# A minibinder against a short subunit dehydrogenase

This site on a short subunit dehydrogenase poses a mixed chemical problem. An extended segment and nearby loops offer backbone groups for hydrogen bonding, while the flanking helices present nonpolar patches interspersed with charges. A binder has to accommodate both on one surface.

Target sequence: MAETVGPIEVLQYSPIPQKNFMRPVLETTPADLVGPVEFSIYGPVAAVHQVLPGMRFLGTGTILFVNGGSAVRPAGRVTGTSIAFAGQAAYAQILHDEVAADGVHVAQLIIPGAIEPGHPRKDPEVLAETLWGLHRDRKGFRTFAEDLDA

Starting 93-residue minibinder: SDILDVIPNNDQVVVVWDDGSVVEVDDEEEIKRVFEELLAHPRVEVIQIMKNMYLLIFPPKDPKKRNRAVVFPYPRGLEEVERIKREARRRRQ

The two are predicted to dock like this:
């Protein structure tokens, strides 16, 4: 590693889906899964391996996973993303349980639909405060920014 | 100004700054430009964690607070990322 950046207080992992990940289930090939799996399964593991040793050394830290609704309600138009988000959620839950004794908090925020300026729960500044609150309060695992059925 | 938060969600990325300003982008080319702008920020550091996957680290101005990190996809390799950072540093001088 060419530089030392010091311990990380908060890791925020939200894979940004690419348009080429948007495949309906009947059109999804094994090759179509490579991107979603890399960005939403391999990536979280790589990111956590990068930051977790420092957090454990300090006895404090927060890892936030941010996902759209397909993480808990699979969406047929984004098959690879839905599959990979479900796997990421499983990883996040296991990690949450495993590192709590080390003082490291792991949480997941589900943001269904779009971030919407002026929305009471999905306004950008409201979401930023929600994410900070998850880090500050260190309670629970999964939080919904909005009801999936709203 | 410090970066308060970066919130990717689906095909959107929102950057919230500590002066209250908000940048919201929902186009893949604009998302790439946002990554490049964050790279150019003098306090942002970068680590490649996988091919096309980067950890952006932004320490607050307040030395009592610790670094925050956000993961970003970017289609160019580390040499291009480092070039962007070097050019941003040169332009500030």
């Amino acid at each position: 590693m060419a530089e030392t950046v010091g311990p990380i207080e908060v890791l925020q992992y939200s894979p940004i889906p690419q348009k080429n990940f948007m495949r309906p289930v009947l059109e999804t090939t094994p090759a179509d899964l490579v991107g979603p799996v890399e960005f939403s399964i391999y990536g979280p593991v790589a990111a956590v391996h990068q930051v977790l040793p420092g957090m454990r050394f300090l006895g404090t830290g927060t890892i936030l996973f941010v996902n759209g609704g397909s993480a808990v309600r699979p969406a047929g138009r984004v098959t690879g993303t839905s599959i990979a988000f479900a796997g990421q959620a499983a990883y996040a839950q296991i990690l949450h349980d495993e590192v709590a004794a080390d003082g490291v908090h792991v949480a997941q925020l589900i943001i269904p639909g779009a971030i919407e300026p002026g929305h009471p729960r999905k306004d950008p500044e409201v979401l930023a405060e929600t994410l900070w609150g998850l880090h500050r309060d260190r309670k629970g695992f999964r939080t919904f920014a909005e009801d999936l059925d709203a | 100004s410090d970066i308060l938060d970066v919130i990717p969600n689906n095909d959107q990325v929102v950057v919230v700054w500590d002066d209250g300003s908000v940048v919201e982008v929902d186009d893949e080319e604009e998302i790439k430009r946002v990554f490049e702008e964050l790279l150019a920020h003098p306090r942002v550091e970068v680590i490649q964690i996988m091919k096309n996957m980067y950890l952006l680290i932004f320490p607050p101005k307040d030395p009592k607070k610790r670094n925050r990190a956000v993961v970003f996809p970017y289609p160019r390799g580390l040499e291009e990322v480092e070039r962007i950072k070097r050019e941003a540093r040169r332009r500030r001088q």

All structures are modelled, and every effect on binding is a computational judgement of the interface, not a measurement.

At the start, binder strand 6 pairs with the backbone of target E9, V10 and Q12. Strands 1 and 2 reach the target's I115 loop and P124 helix, while strands 4 and 5 meet its helix around A46. Each candidate carries swaps made on the parent sequence, the best design up to that point.

## Strand 1 and its surroundings

The first candidate, I7->K with I49->M, is predicted to bind worse and is dropped. Binder I7 rests against target I115, L127 and A128, whereas lysine only grazes P124 and E125, and the binder shifts position. Since binder M49 keeps the old contacts, lost nonpolar packing at position 7 is the likelier cause.

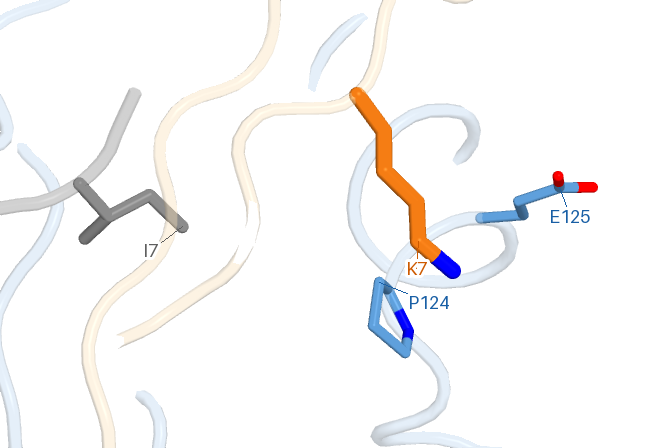
I7->K near target P124 and E125, with the old binder overlaid on the new pose (old side chain gray, new orange, target residues blue). Each close-up shows one of several predicted models, with close polar atoms joined by dashes; a bond that most other predictions lack is treated as absent in the text.

D5->Q with P8->L is predicted to improve binding, and both swaps enter the parent sequence. Glutamine keeps the hydrogen bond to target Q12 and reaches beyond A128 to L131, while leucine preserves proline's contacts with target S14 and I16. Neighbouring binder N9 gains hydrogen bonds to the target backbone at G68 and I111, so some benefit may be indirect.

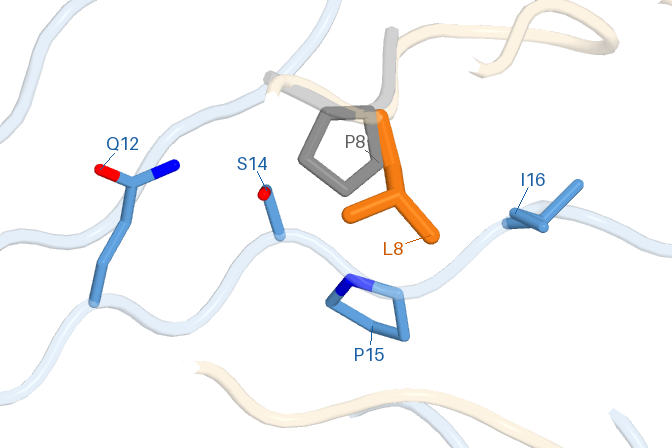
P8->L beside target Q12, S14, P15 and I16.

Q5->V, N9->L and E82->R leave predicted affinity about the same and are not kept. Valine loses the hydrogen bond to target Q12, and leucine trades bonds to the target backbone for contact with I115. Added packing may offset the lost polar interactions. Binder position 82 makes no persistent contact either way.

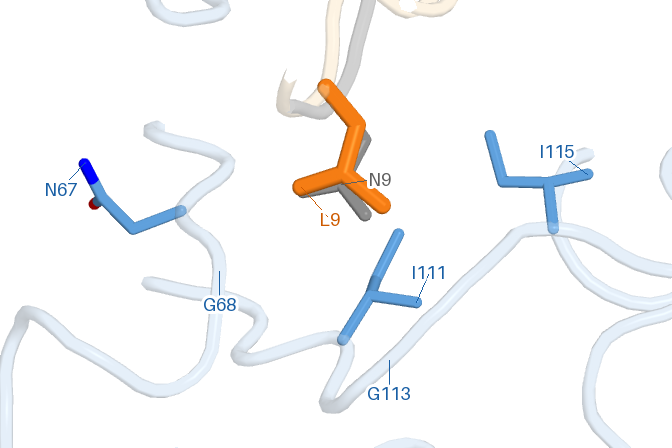
N9->L among target G68, I111, G113 and I115.

With N9->H and N67->S, predicted affinity rises, giving a new parent sequence. Histidine retains hydrogen bonds to the backbone of target I111 and G113, loses that to G68, and adds packing against A114 and I115. A polar ring plausibly suits this loop by doing both jobs. Serine preserves backbone pairing with target E9, and its contribution cannot be separated.

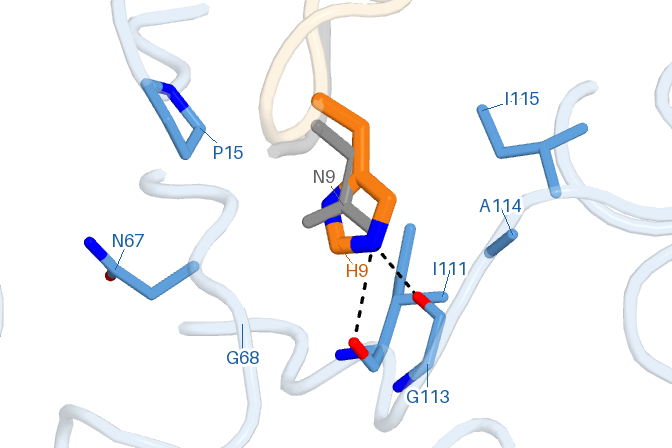
N9->H beside target I111, G113, A114 and I115.

## Strand 6 and the adjoining sheet

E24->F, S67->N and P73->N together are expected to enhance affinity and are carried forward. Phenylalanine covers target I115, P117 and P124, a nonpolar patch that glutamate hardly reaches. The restored binder N67 adds hydrogen bonds to the backbone of target G6 and P7, and binder N73 bonds to that of target I16 while adding contacts with P15 and F39. Any of these could contribute.

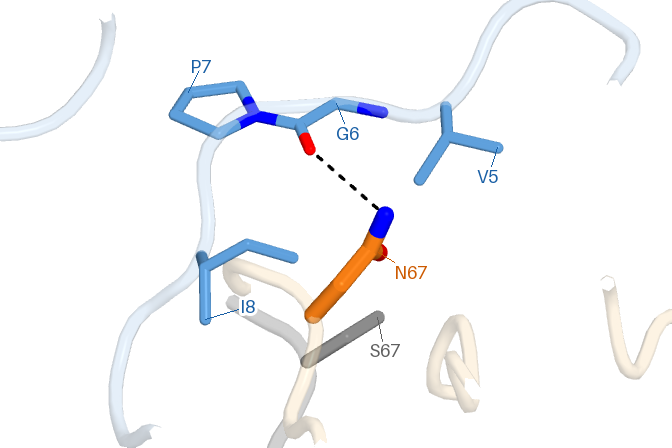
S67->N alongside target V5, G6, P7 and I8.

E45->L with A69->K is predicted to impair binding, so the parent sequence stands. Binder position 45 still touches target V5. Lysine, however, loses alanine's packing against target I8 and L11 and its backbone pairing with V10 and Q12, suggesting that a long, charged side chain fits poorly here.

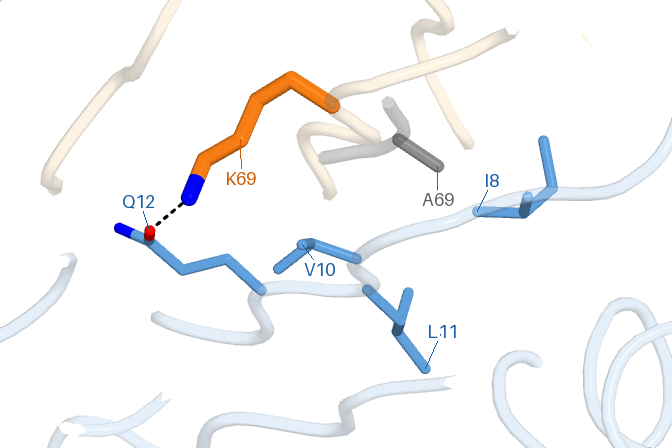
A69->K near target I8, V10, L11 and Q12.

The candidate with I7->S and I49->W is predicted to bind far more weakly and is set aside. Serine exchanges packing against target A128 and L131 for a hydrogen bond to target Q12. Tryptophan touches target A46 as well as A47. Lost nonpolar surface at binder position 7 and excess bulk at 49 are both possible causes.

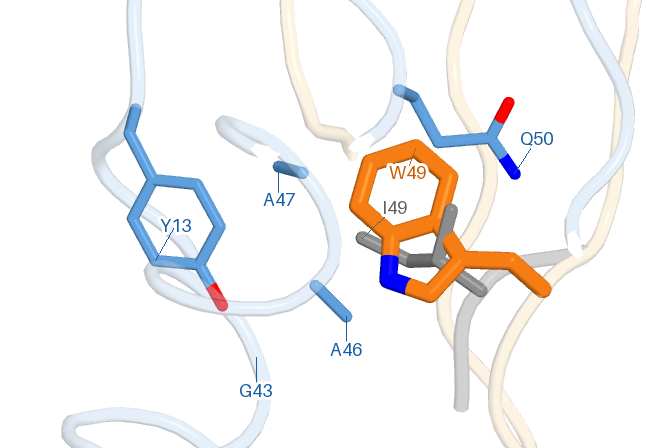
I49->W facing target G43, A46, A47 and Q50.

Predicted affinity falls sharply with V6->D and N67->L, and neither is retained. The binder shifts, and its position 6 leaves a backbone hydrogen bond with target Q12 for the loops around G68 and G113. Leucine merely brushes target V10, losing asparagine's bonds to G6, P7 and E9. Disrupted strand pairing probably matters, though either swap could trigger it.

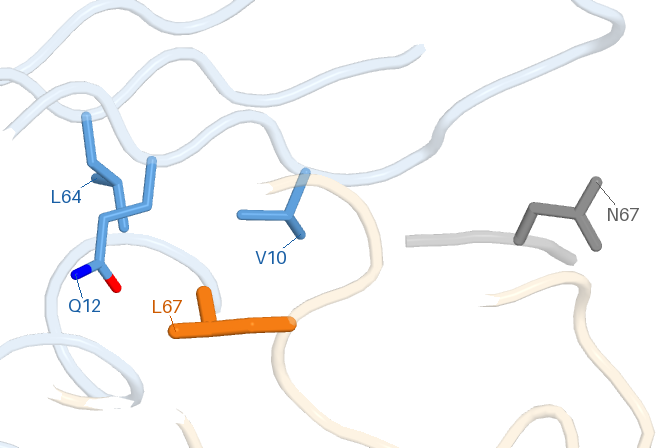
N67->L near target V10, Q12 and L64, with the old binder overlaid on the new pose.

## Strands 2 and 4 and nearby loops

I3->V, D11->G and I47->K make little difference to predicted binding, leaving the parent sequence unchanged. Binder positions 3 and 11 have little or no target contact before or after. Lysine hydrogen-bonds to target Q50, which isoleucine only skims, but binder N10 loses its bond to target G113, perhaps cancelling the gain.

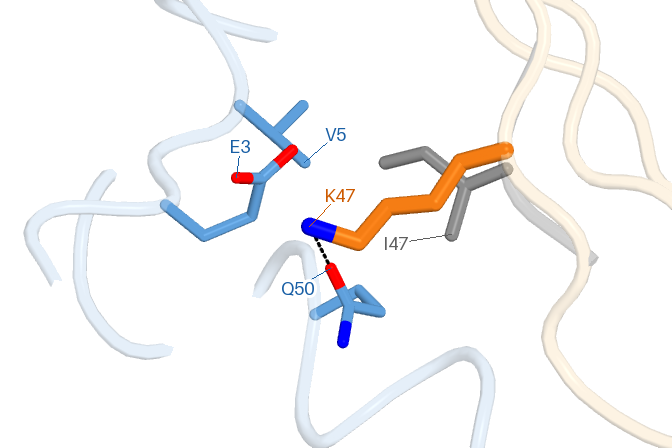
I47->K near target E3, V5 and Q50.

V14->L, I31->A and E45->Q are expected to reduce affinity greatly and are discarded. Alanine loses isoleucine's contact with target I16, and glutamine loosens that with target V5. Leucine still meets target P124, although its size may disturb its neighbours. Several packing defects may be adding up.

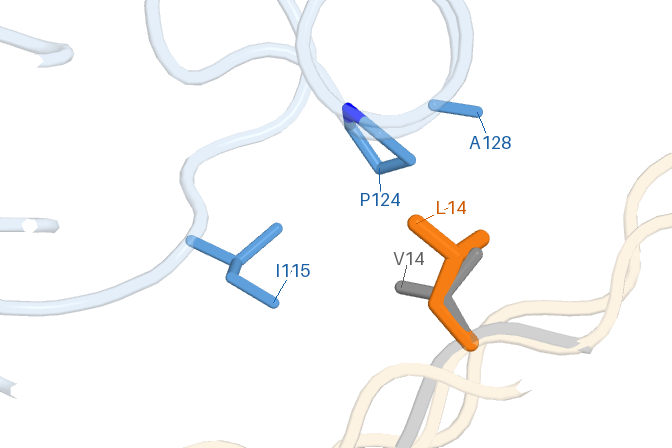
V14->L among target I115, P124 and A128.

With D11->N, E45->V and M50->R, predicted affinity holds roughly steady, and the parent sequence stays. Binder position 11 remains peripheral, and valine maintains contact with target V5. Arginine lies against target Y42 and A46 where methionine meets E38 and Y42, so its aliphatic stem may be an adequate substitute.

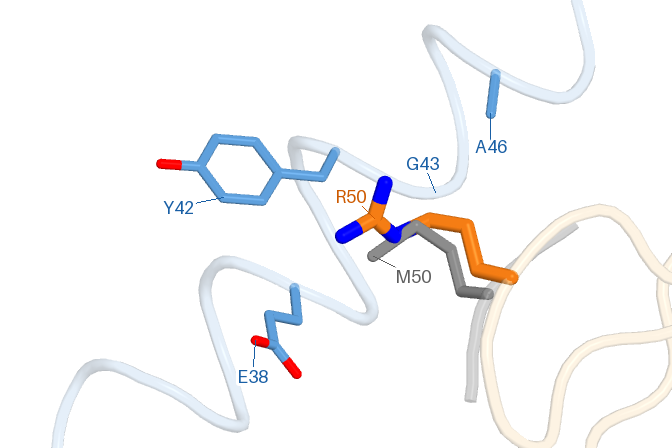
M50->R beside target E38, Y42, G43 and A46.

A candidate carrying V16->I and P59->I is predicted to bind more tightly and becomes the parent sequence. Binder V16 scarcely reaches target A128, whereas isoleucine settles against E125. Binder I59 meets target V5, where proline has no lasting contact. Both swaps plausibly help by extending packing at the margins.

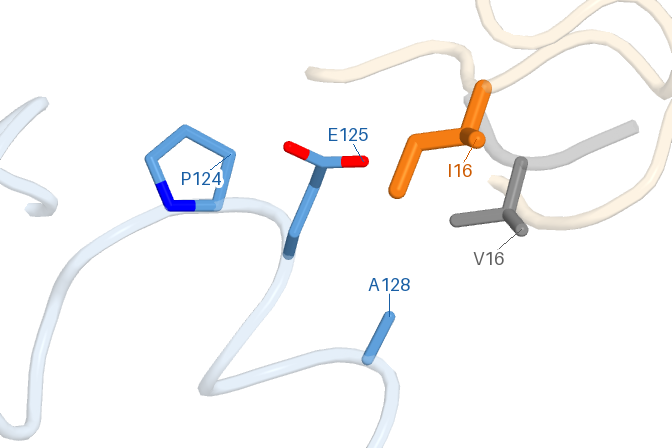
V16->I near target P124, E125 and A128.

## Along the paired strand

N10->I with N73->F is predicted to bind about equally well and is not adopted. Both asparagines give up hydrogen bonds to the target backbone, at G113 and I16 respectively. Isoleucine instead leans on target G113 and phenylalanine on Q18 and F39, which may compensate.

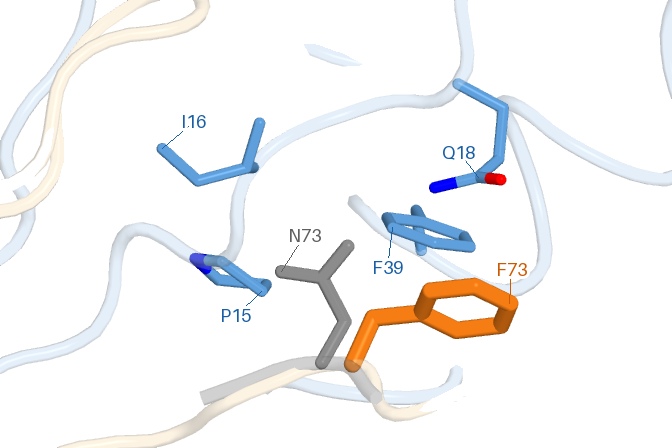
N73->F among target P15, I16, Q18 and F39.

A69->Y and N73->V are predicted to impair binding severely, and both are dropped. Tyrosine keeps the backbone pairing and adds target L11 and V51, so its contacts alone do not explain the result, though its bulk may strain the fit. Valine loses contact with target P15 and the bond to target I16, but the preceding candidate tolerates those losses, which points tentatively to binder position 69.

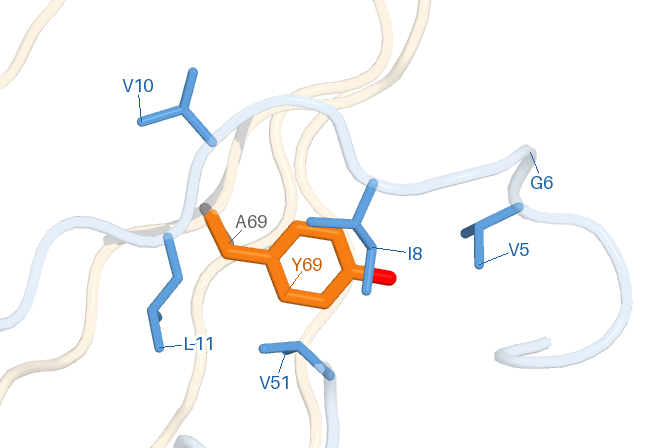
A69->Y among target I8, V10, L11 and V51.

For I47->S, R68->A and V70->K, predicted affinity falls steeply, so the parent sequence is retained. Serine replaces packing against target M1 and Q50 with a hydrogen bond to Q50, and alanine largely gives up arginine's contact with target V10. Lysine adds a hydrogen bond to target Q12. The new bonds apparently cannot make up for the lost packing.

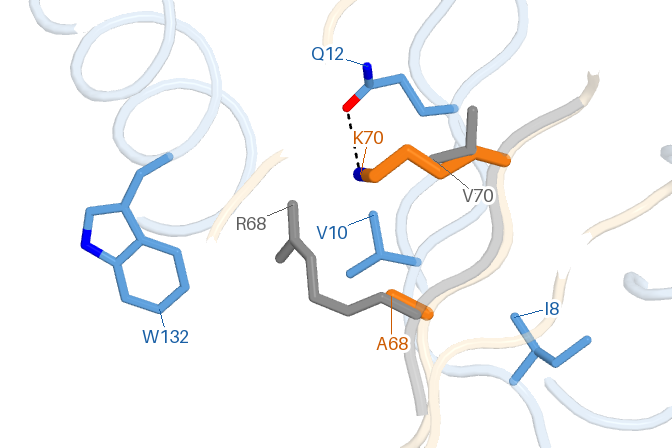
R68->A and V70->K near target I8, V10, Q12 and W132.

## Strands 1 and 2 and their connecting loop

V6->T, N10->V and Q12->W give a candidate that is predicted to bind far worse and is not kept. Threonine preserves the backbone bond to target Q12. However, binder positions 10 and 12 lose hydrogen bonds to the backbone of target G113 and I115, and binder H9 loses its own as well. Tryptophan's packing against target I115 and L127 seems a poor replacement for this network.

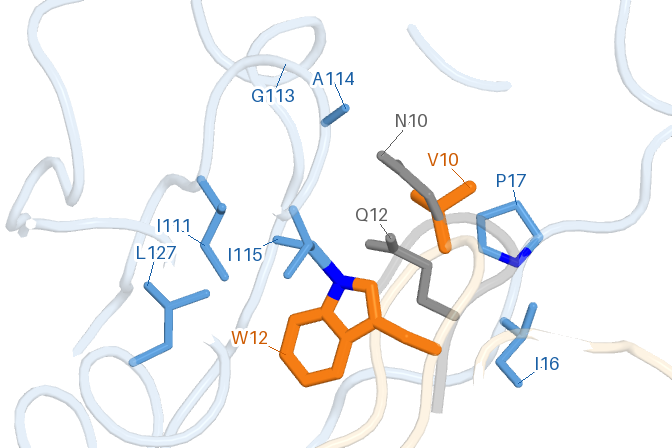
Q12->W and N10->V near target I16, P17, G113, I115 and L127.

I7->E with I57->L is expected to reduce affinity, and the parent sequence stands. Glutamate touches target P124 and bonds to the backbone of A128, but forfeits isoleucine's packing against L127, A128 and L131. Leucine draws away from target V5 and I8. Either loss of nonpolar contact could be responsible.

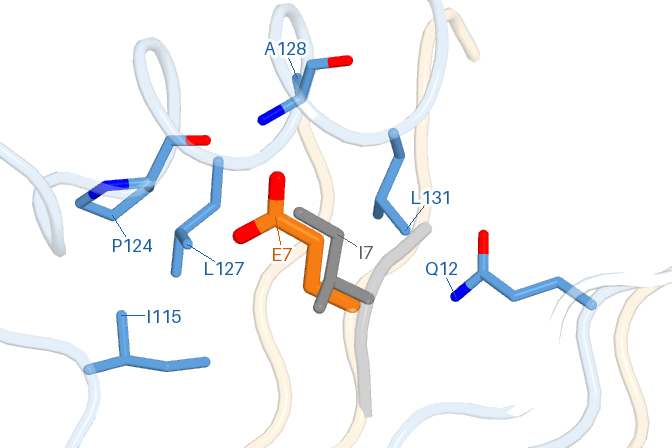
I7->E near target P124, L127, A128 and L131.

## The whole interface

The best design overall is the candidate that introduces V16->I and P59->I, and it is predicted to bind far better than the start. It also carries D5->Q, P8->L, N9->H, E24->F and P73->N, with position 67 back at asparagine.

Final sequence: SDILQVILHNDQVVVIWDDGSVVFVDDEEEIKRVFEELLAHPRVEVIQIMKNMYLLIFIPKDPKKRNRAVVFNYPRGLEEVERIKREARRRRQ

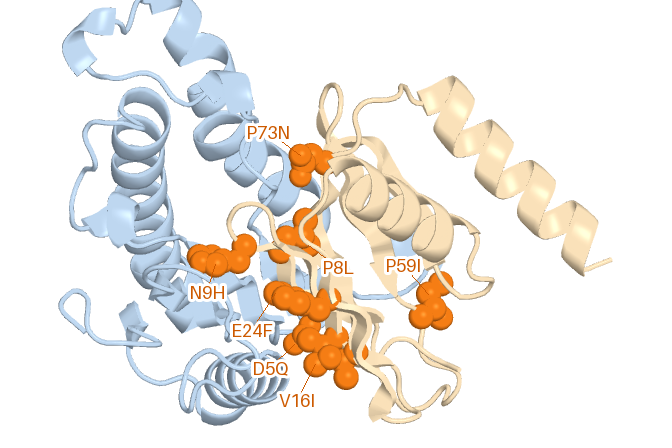
The final complex, with the target pale blue, the binder pale orange and side chains that differ from the start as orange spheres.

The predictions favor a binder whose residues 67, 69 and 71 pair with the target backbone at E9, V10 and Q12, with a small side chain at binder position 69. Against the target loop from I111 to I115, they favor hydrogen-bonding residues such as binder H9, N10 and Q12. Around these anchors they favor nonpolar packing: binder I7 on target L127, A128 and L131, binder F24 on target I115 and P117, binder I31 on target I16, and binder I57 and I59 on target V5.

Because the swaps come in groups, these preferences are inferences. Binder positions 3, 11, 50 and 82 appear tolerant, and 47 and 73 accept some substitutions. The predictions argue against charged or small polar residues at binder position 7, bulk at 69, shortened side chains at 31, 47 and 68, and changes that break the strand pairing or strip the target loop of its hydrogen bonds.